Changing a minibinder against an E. coli acetyltransferase

The target is [ribosomal protein bS18]-alanine N-acetyltransferase from Escherichia coli.

Target sequence: MNTISSLETTDLPAAYHIEQRAHAFPWSEKTFASNQGERYLNFQLTQNGKMAAFAITQVVLDEATLFNIAVDPDYQRQGLGRALLEHLIDELEKRGVATLWLEVRASNAAAIALYESLGFNEATIRRNYYPTTDGREDAIIMALPISM

Starting binder sequence: SEEEYEESVAAHIDFLREVGRIPGETPEDLLELARALLERGRRNSFAAAFLQRFLDKIRERLSGDPELSAEFEALVRRYQ

The predicted pose of the binder on its target:
Amino acid sequence: MNTISSLETTDLPAAYHIEQRAHAFPWSEKTFASNQGERYLNFQLTQNGKMAAFAITQVVLDEATLFNIAVDPDYQRQGLGRALLEHLIDELEKRGVATLWLEVRASNAAAIALYESLGFNEATIRRNYYPTTDGREDAIIMALPISM
Amino acid sequence: SEEEYEESVAAHIDFLREVGRIPGETPEDLLELARALLERGRRNSFAAAFLQRFLDKIRERLSGDPELSAEFEALVRRYQ
């Protein structure tokens, strides 16, 4: 059974464990802990009571930015990332948010395809923004207009 | 131009990250946010539609406080 709920401070150790497993270049623990608080709308997804995914989102006025989303590798390819994003978009709509922004590695074709299927469009590119093993790669900035 | 638009979008995202670290949502915080928006619009010439939409949201949130609303409107007039 999949349940989506707020990500609370007590959940951070489990969420950071997923962060380290899911991303080749994870946030530092300090950065992860600092992206909590009043201007954040953070969610977790649990499957059978165990955390499988999380999303970190900041909201400023009517603009939101998805800073981080991860699905534990053991839970991937079950549509959990999409489910979490759909929940986030629904909550942002209820709050009158006009736009959801994100940045994604240009090489991450699967994530880009997912975002496009949810209605995100490419807005611009930050050149050489993300580190790679041998250098850097571009970030694509994408935007989702949220209807109200 | 297209290049100006793309630079403006990137700067807008950086600005959101900056102001997203301001704690609280007090009316005084909203005035500080409005000042930051107006200063950035003056310096970086980002799209008038973004600036106006944000100012409209702040105006709405301050509408319950006549003194702060008056301060907000005075601030906006100063940057016109």
């Amino acid at each position: 059974m999949n349940t989506i709920s707020s990500l609370e401070t007590t959940d951070l150790p489990a969420a950071y464990h997923i962060e380290q497993r899911a991303h080749a270049f994870p946030w530092s623990e300090k950065t992860f802990a600092s992206n909590q608080g009043e201007r954040y709308l953070n969610f977790q997804l649990t499957q059978n009571g165990k955390m499988a995914a999380f999303a970190i989102t900041q909201v400023v006025l009517d603009e939101a930015t998805l800073f981080n989303i991860a699905v534990d590798p053991d839970y991937q390819r079950q549509g959990l990332g999409r489910a979490l994003l759909e929940h986030l978009i629904d909550e942002l709509e209820k709050r009158g948010v006009a736009t959801l922004w994100l940045e994604v590695r240009a090489s991450n074709a699967a994530a880009i395809a997912l975002y496009e299927s949810l209605g995100f469009n490419e807005a611009t590119i930050r050149r050489n923004y993300y580190p790679t093993t041998d250098g850097r790669e571009d970030a694509i900035i994408m935007a989702l207009p949220i209807s109200m | 131009s297209e290049e100006e638009y793309e630079e403006s979008v990137a700067a807008h995202i950086d600005f959101l990250r900056e102001v997203g670290r301001i704690p609280g949502e007090t009316p005084e915080d909203l005035l500080e946010l409005a000042r930051a928006l107006l200063e950035r619009g003056r310096r970086n010439s980002f799209a008038a539609a973004f600036l106006q939409r944000f100012l409209d949201k702040i105006r709405e949130r301050l509408s319950g406080d006549p003194e702060l609303s008056a301060e907000f409107e005075a601030l906006v007039r100063r940057y016109q």

All structures here are computer models, and the effects on binding are predicted from them rather than measured.

The first design changes the binder with A10->D, G20->Y and G24->K. In helix 1, A10 makes a backbone hydrogen bond to target R126, and G20 grazes target R39, Q58 and V60. G24, in the following loop, brushes target E38 and R39. The changes are predicted to impair binding, so the starting sequence remains the working design. The model cannot place this variant reliably, but large side chains may not fit where glycines approach the target.

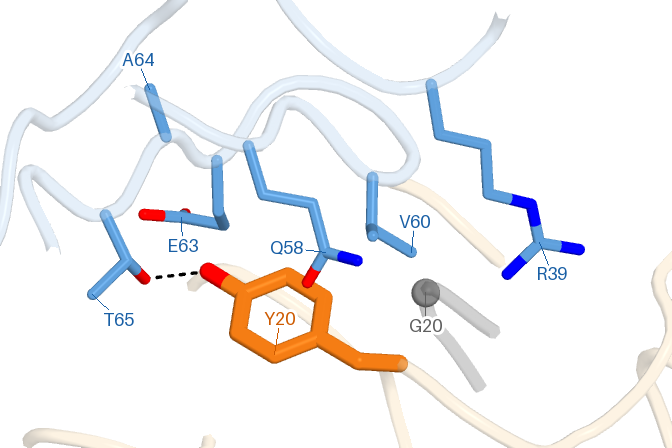
G20->Y near target R39, Q58 and V60, with the old side chain gray, the new one orange and target residues blue. Here and below, any dashes link polar atoms that lie close in one sampled model; the discussion ignores those that don't recur across predictions.

Next come L33->W in helix 2 and F54->Y in helix 3. Both original residues rest against target L61, and F54 also meets target E63. This pair is predicted to destabilize the complex. No dependable structure emerges, though extra bulk or polarity could disturb the hydrophobic cluster around that leucine.

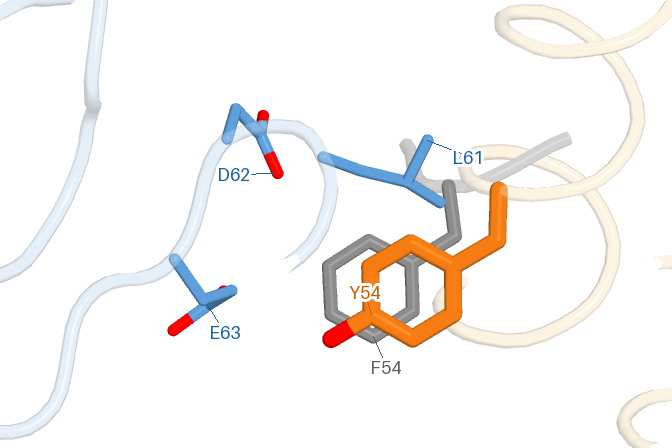
F54->Y beside target L61, D62 and E63.

The third design combines I13->E, F50->N and R61->K. I13, in helix 1, lies against target W101 and I141, while F50 and R61 in helix 3 skim target E63 and L61, respectively. The set is predicted to be damaging. Its binding geometry is uncertain, but a charge on that hydrophobic patch is a plausible cost, since it would have to shed water without an obvious partner.

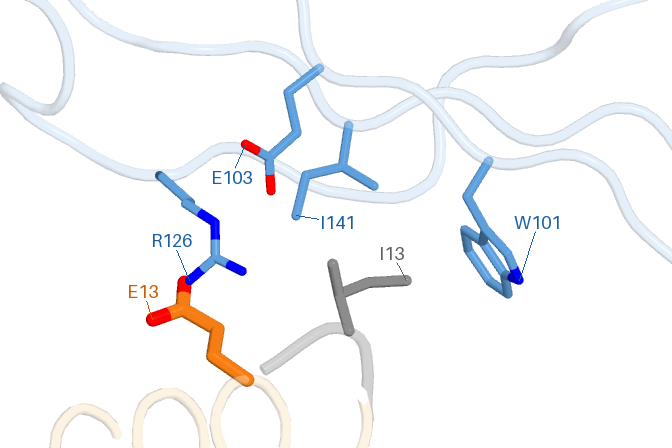
I13->E overlaid on the earlier pose, near target W101 and I141.

I22->D alters a loop residue with a backbone hydrogen bond to target R39, and F50->V shrinks a side chain at the edge of target E63. Binding is predicted to be impaired, and the new contacts are unresolved. Losing two large hydrophobic groups might loosen the binder's own fold.

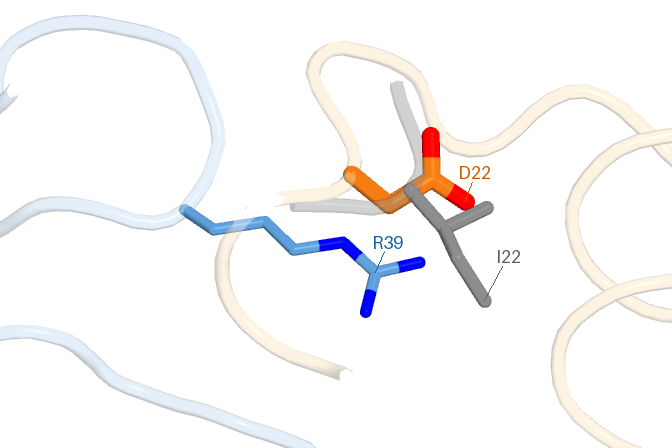
I22->D beside target R39.

The fifth design carries E6->L, L16->F and R61->E. In helix 1, E6 leans on target T124 and L16 on target V60 and E63, while R61 only grazes target L61. The prediction is a destabilized complex, with no trustworthy arrangement to inspect. Phenylalanine may crowd its site, and the new glutamate may be unwelcome near the target's acidic D62 and E63.

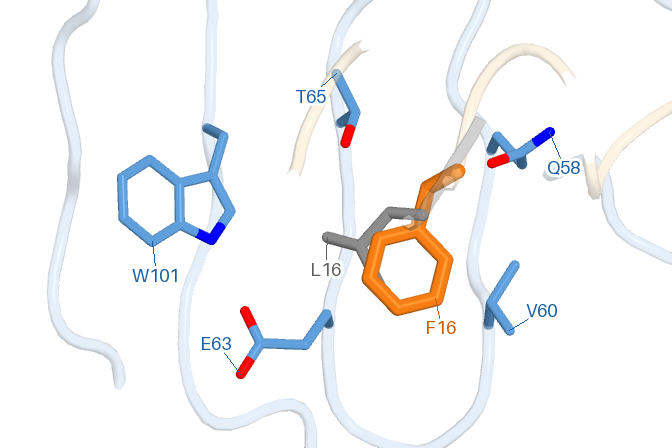
L16->F among target V60, E63 and W101.

A10->E, I13->R and E25->K follow. A10 bonds through the backbone to target R126, I13 covers target W101 and I141, and the loop residue E25 sits near the like-charged target E38. Together they are predicted to be damaging. The placement is again unclear, but I13 has now been given both charges, which suggests that its patch prefers a nonpolar partner.

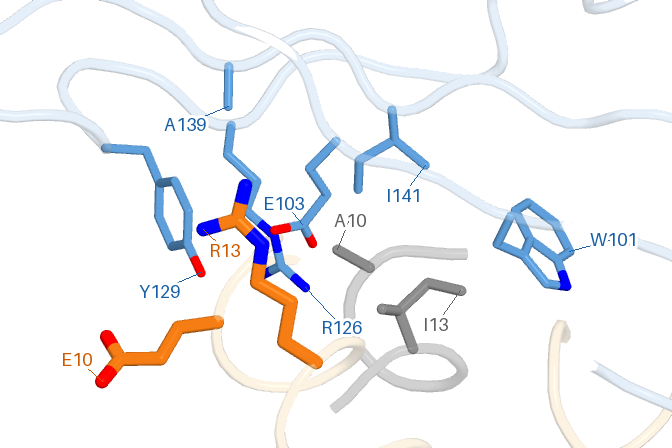
I13->R and A10->E overlaid on the earlier pose, near target W101, R126 and I141.

The seventh design makes L16->R, R17->Y and K57->D. L16 contacts target V60 and E63, and K57 in helix 3 contacts target D62. R17, in helix 1, lies on target F67, forms a salt bridge with target E103 and hydrogen bonds to target Y129, despite sitting near the positive target R126. These changes are predicted to impair binding. The model gives no firm structure, but tyrosine cannot keep the salt bridge, and aspartate would face another acid.

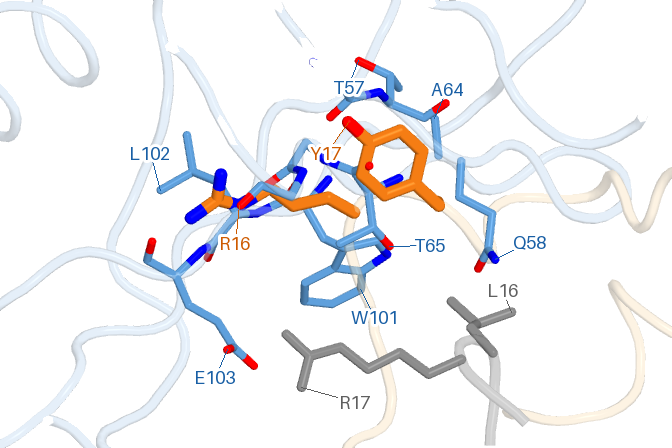
L16->R and R17->Y overlaid on the earlier pose, near target F67, W101 and E103.

V19->Q, P23->G and E25->D address the end of helix 1 and its loop. V19 brushes target R39 and V60, P23 has no lasting contact, and E25 neighbors target E38. The combination is predicted to improve binding and becomes the working design. Q19 makes a backbone hydrogen bond to target R39, which G23 also skims. D25 forms a salt bridge with that arginine and a backbone hydrogen bond to target E38, although the like charges remain close. Elsewhere, binder R17 gains a backbone hydrogen bond to target Q58 and binder F46 meets target W101, while binder A10 and I22 lose their backbone bonds. A more flexible loop may let the shorter acid reach its partner.

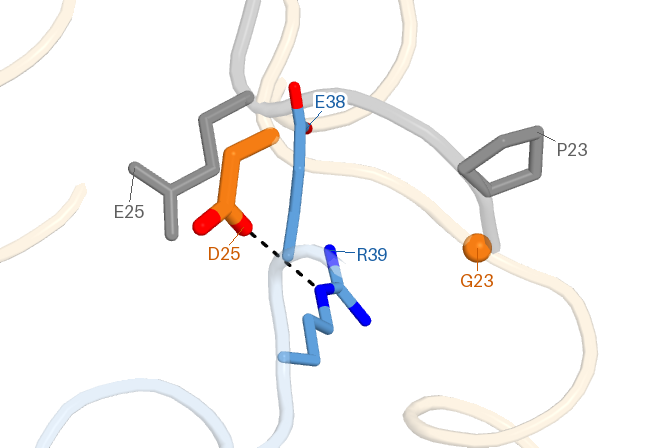
E25->D and P23->G beside target E38 and R39.

The ninth design introduces G20->R, G24->A and F46->Y. G20 lightly contacts target R39, Y40, Q58 and V60, G24 now has a backbone hydrogen bond to target R39, and F46 in helix 3 rests on target W101. The result is predicted to be severely damaging. No credible complex is modelled, but as in the first design, replacing both glycines may take away space or backbone freedom.

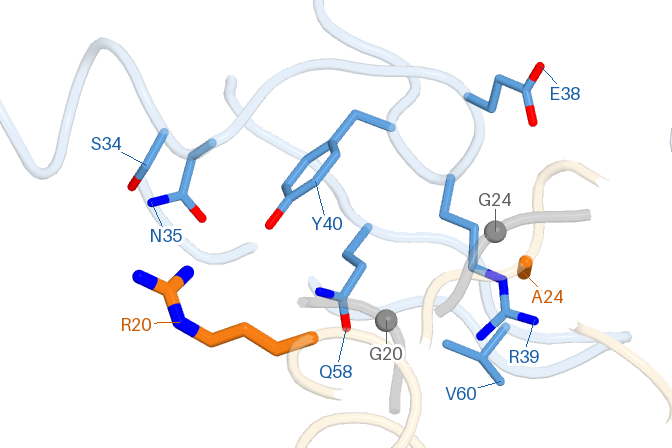
G20->R and G24->A overlaid on the earlier pose, near target R39, Y40 and Q58.

Q19->V, G23->A and F54->I come next. Q19 has its backbone bond to target R39, G23 grazes the same residue, and F54 lies along target L61, D62 and E63. This design is predicted to destabilize the complex greatly, leaving its contacts uncertain. It may undo the loop's new fit, and isoleucine, branched close to the backbone, may suit helix 3 poorly.

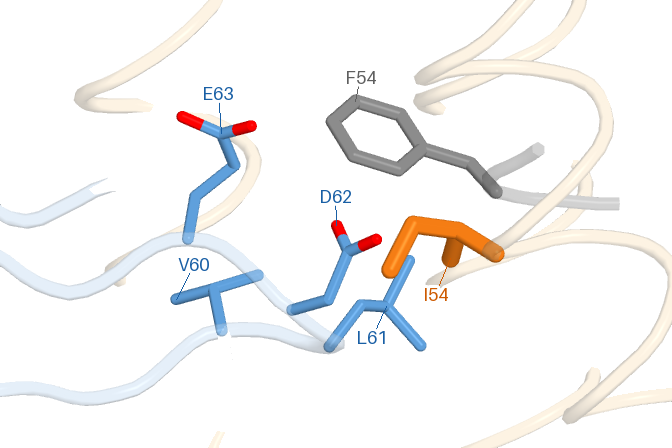
F54->I overlaid on the earlier pose, near target L61, D62 and E63.

The eleventh design has V9->I, D29->E and F54->L. V9, in helix 1, touches target W101 and T124, D29 in helix 2 has no regular partner, and F54 lines target L61 through E63. The trio is predicted to be advantageous and is carried forward. I9 keeps both contacts, L54 retains target L61 and E63, and binder I13 picks up target I141 again. However, E29 approaches the like-charged target E38, and binder R53 loses its salt bridge to target E63. Better hydrophobic fit may outweigh these costs. Leucine could suit position 54 better than tyrosine or isoleucine, though none is tested alone.

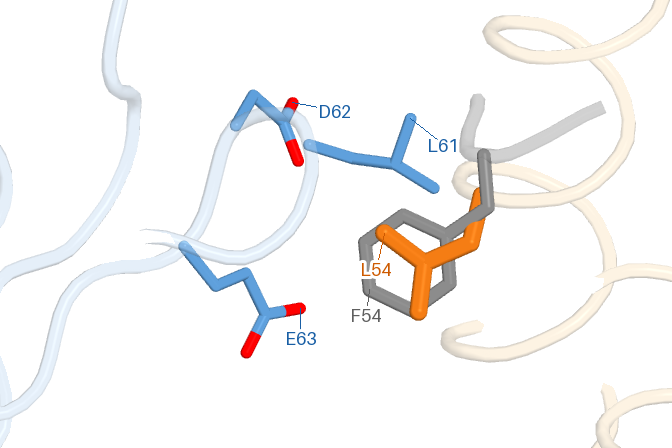
F54->L beside target L61, D62 and E63.

R21->K is then paired with D25->E. R21, at the end of helix 1, skims target Y40 and Q58, while D25 has its backbone bond to target E38 and salt bridge to target R39. Although both changes keep their charge, they are predicted to impair binding sharply. The structure is unresolved, but the longer acid might miss its partner, as E25 forms no such bridge in the starting design.

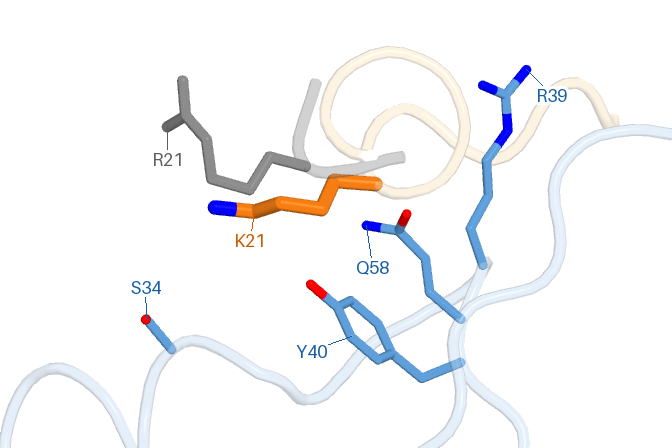
R21->K overlaid on the earlier pose, near target Y40 and Q58.

The thirteenth design repeats R21->K, this time with I22->F and R42->A. R21 brushes target Y40 and Q58, and the other two, both in loops, have no persistent target contact. These changes are predicted to stabilize the complex, giving a new working design. K21 grazes target Q58, F22 grazes target R39, and A42 stays clear. Binder G20 gains a backbone hydrogen bond to target Q58, binder R53 regains its bridge to target E63, and binder R61 bonds to the backbone of target L61. D25 loses its backbone bond. The benefit seems indirect, perhaps a slight reseating of the binder. Since lysine is acceptable here, D25->E is the likelier problem in the previous design.

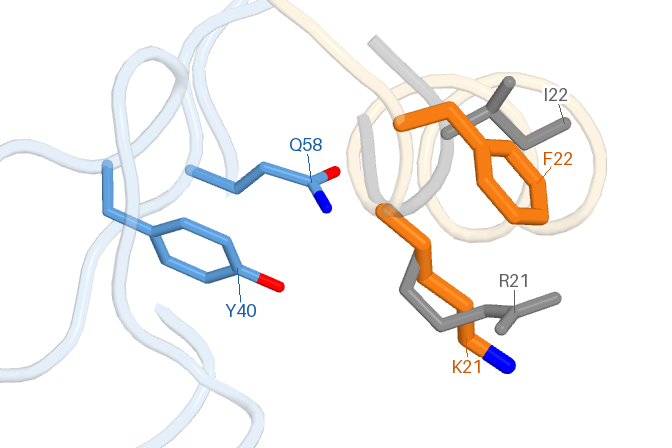
R21->K and I22->F with target Y40 and Q58.

A10->K, H12->Y and R61->F follow. A10 again has its backbone bond to target R126. H12, in helix 1, hydrogen bonds to target E63 and touches target W101, while R61 lies against target L61 and bonds to its backbone. Heavy damage to binding is predicted, with no reliable placement. Lysine may repel the target arginine, and phenylalanine cannot donate a side-chain hydrogen bond.

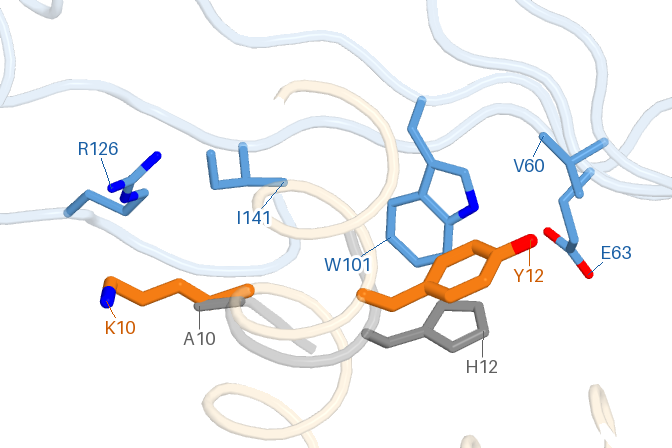
H12->Y and A10->K near target E63, W101 and R126.

The fifteenth design applies I13->T, R17->Q and I58->Y. I13 sits on target W101 and I141, R17 engages target Q58, F67, E103 and Y129, and I58 in helix 3 contacts target L61. The complex is predicted to be strongly destabilized. Its geometry is in doubt, but threonine offers less hydrophobic surface, glutamine forfeits the salt bridge, and tyrosine may crowd the leucine.

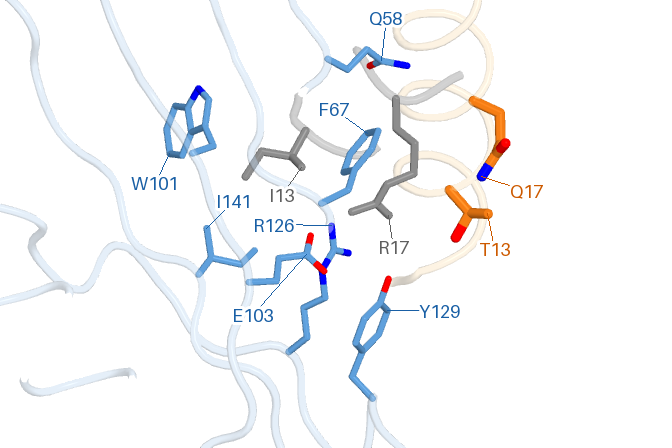
R17->Q and I13->T overlaid on the earlier pose, near target F67, W101, E103 and I141.

D25->V, R53->K and K57->D each alter a salt bridge. D25 pairs with target R39, R53 in helix 3 with target D62 and E63, and K57 with target D62 while also touching target L61. The set is predicted to impair binding severely. No clear structure results, but valine removes one charge pair, aspartate turns another into repulsion, and lysine may span two acids less well than arginine.

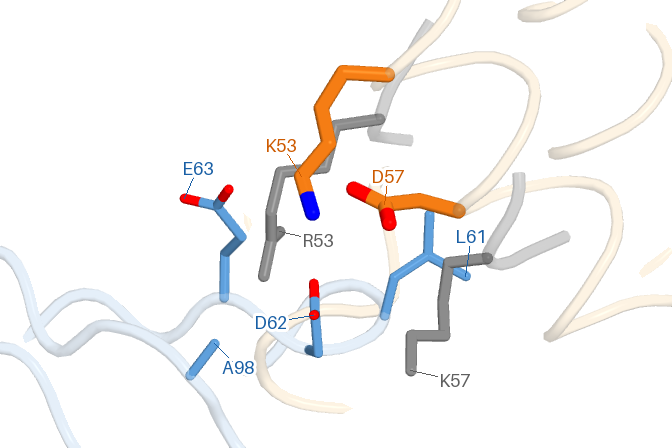
R53->K and K57->D overlaid on the earlier pose, near target D62 and E63.

The seventeenth design makes T26->S in the loop and L37->I in helix 2, where neither residue consistently touches the target. The pair is predicted to improve binding and is kept. Neither new residue gains a contact, and binder H12 loses its contact with target W101, so the contacts do not explain the gain.

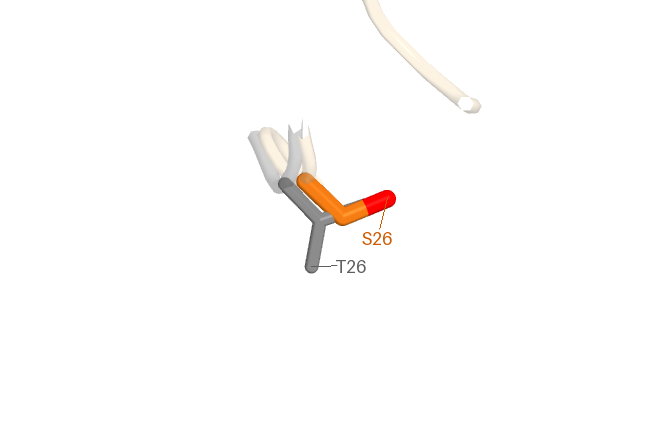
T26->S, with no target residue close enough to be drawn.

This design is the best overall and is predicted to bind far better than the start, with a confidently modelled interface. It carries V9->I, V19->Q, R21->K, I22->F, P23->G, E25->D, T26->S, D29->E, L37->I, R42->A and F54->L.

Final binder sequence: SEEEYEESIAAHIDFLREQGKFGGDSPEELLELARAILERGARNSFAAAFLQRLLDKIRERLSGDPELSAEFEALVRRYQ

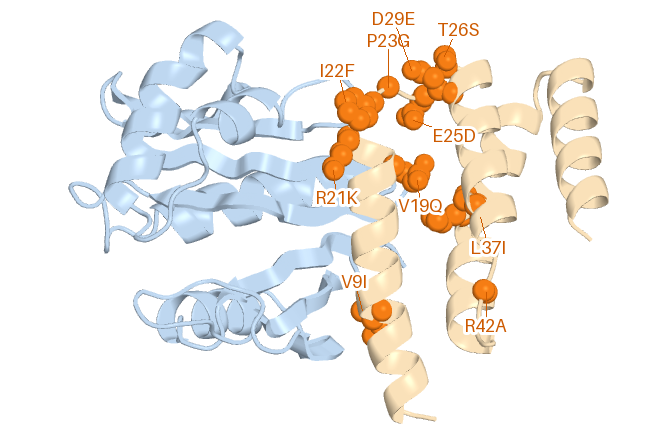
The final complex, with the target pale blue, the binder pale orange and the changed side chains as orange spheres.

Because the changes come in groups, advice on any single position is an inference. On helix 1, the predictions favor aliphatic side chains, with binder I9 and I13 against target W101 and binder L16 against target V60. Beside them, binder H12 hydrogen bonds to target E63, binder D14 pairs with target R126, and binder R17 pairs with target E103. Around the loop, they favor glycines at binder positions 20, 23 and 24, with Q19 and a short acid at 25 engaging target R39. Target L61 is best served by a hydrophobic cradle of binder L33, L54 and I58, edged by the positive R53, K57 and R61, which meet target D62, E63 and the L61 backbone. The predictions argue against charged or polar residues at binder position 13, charges at 10, added bulk at the glycines or around target L61, losing the arginine at 17, and acids facing target D62.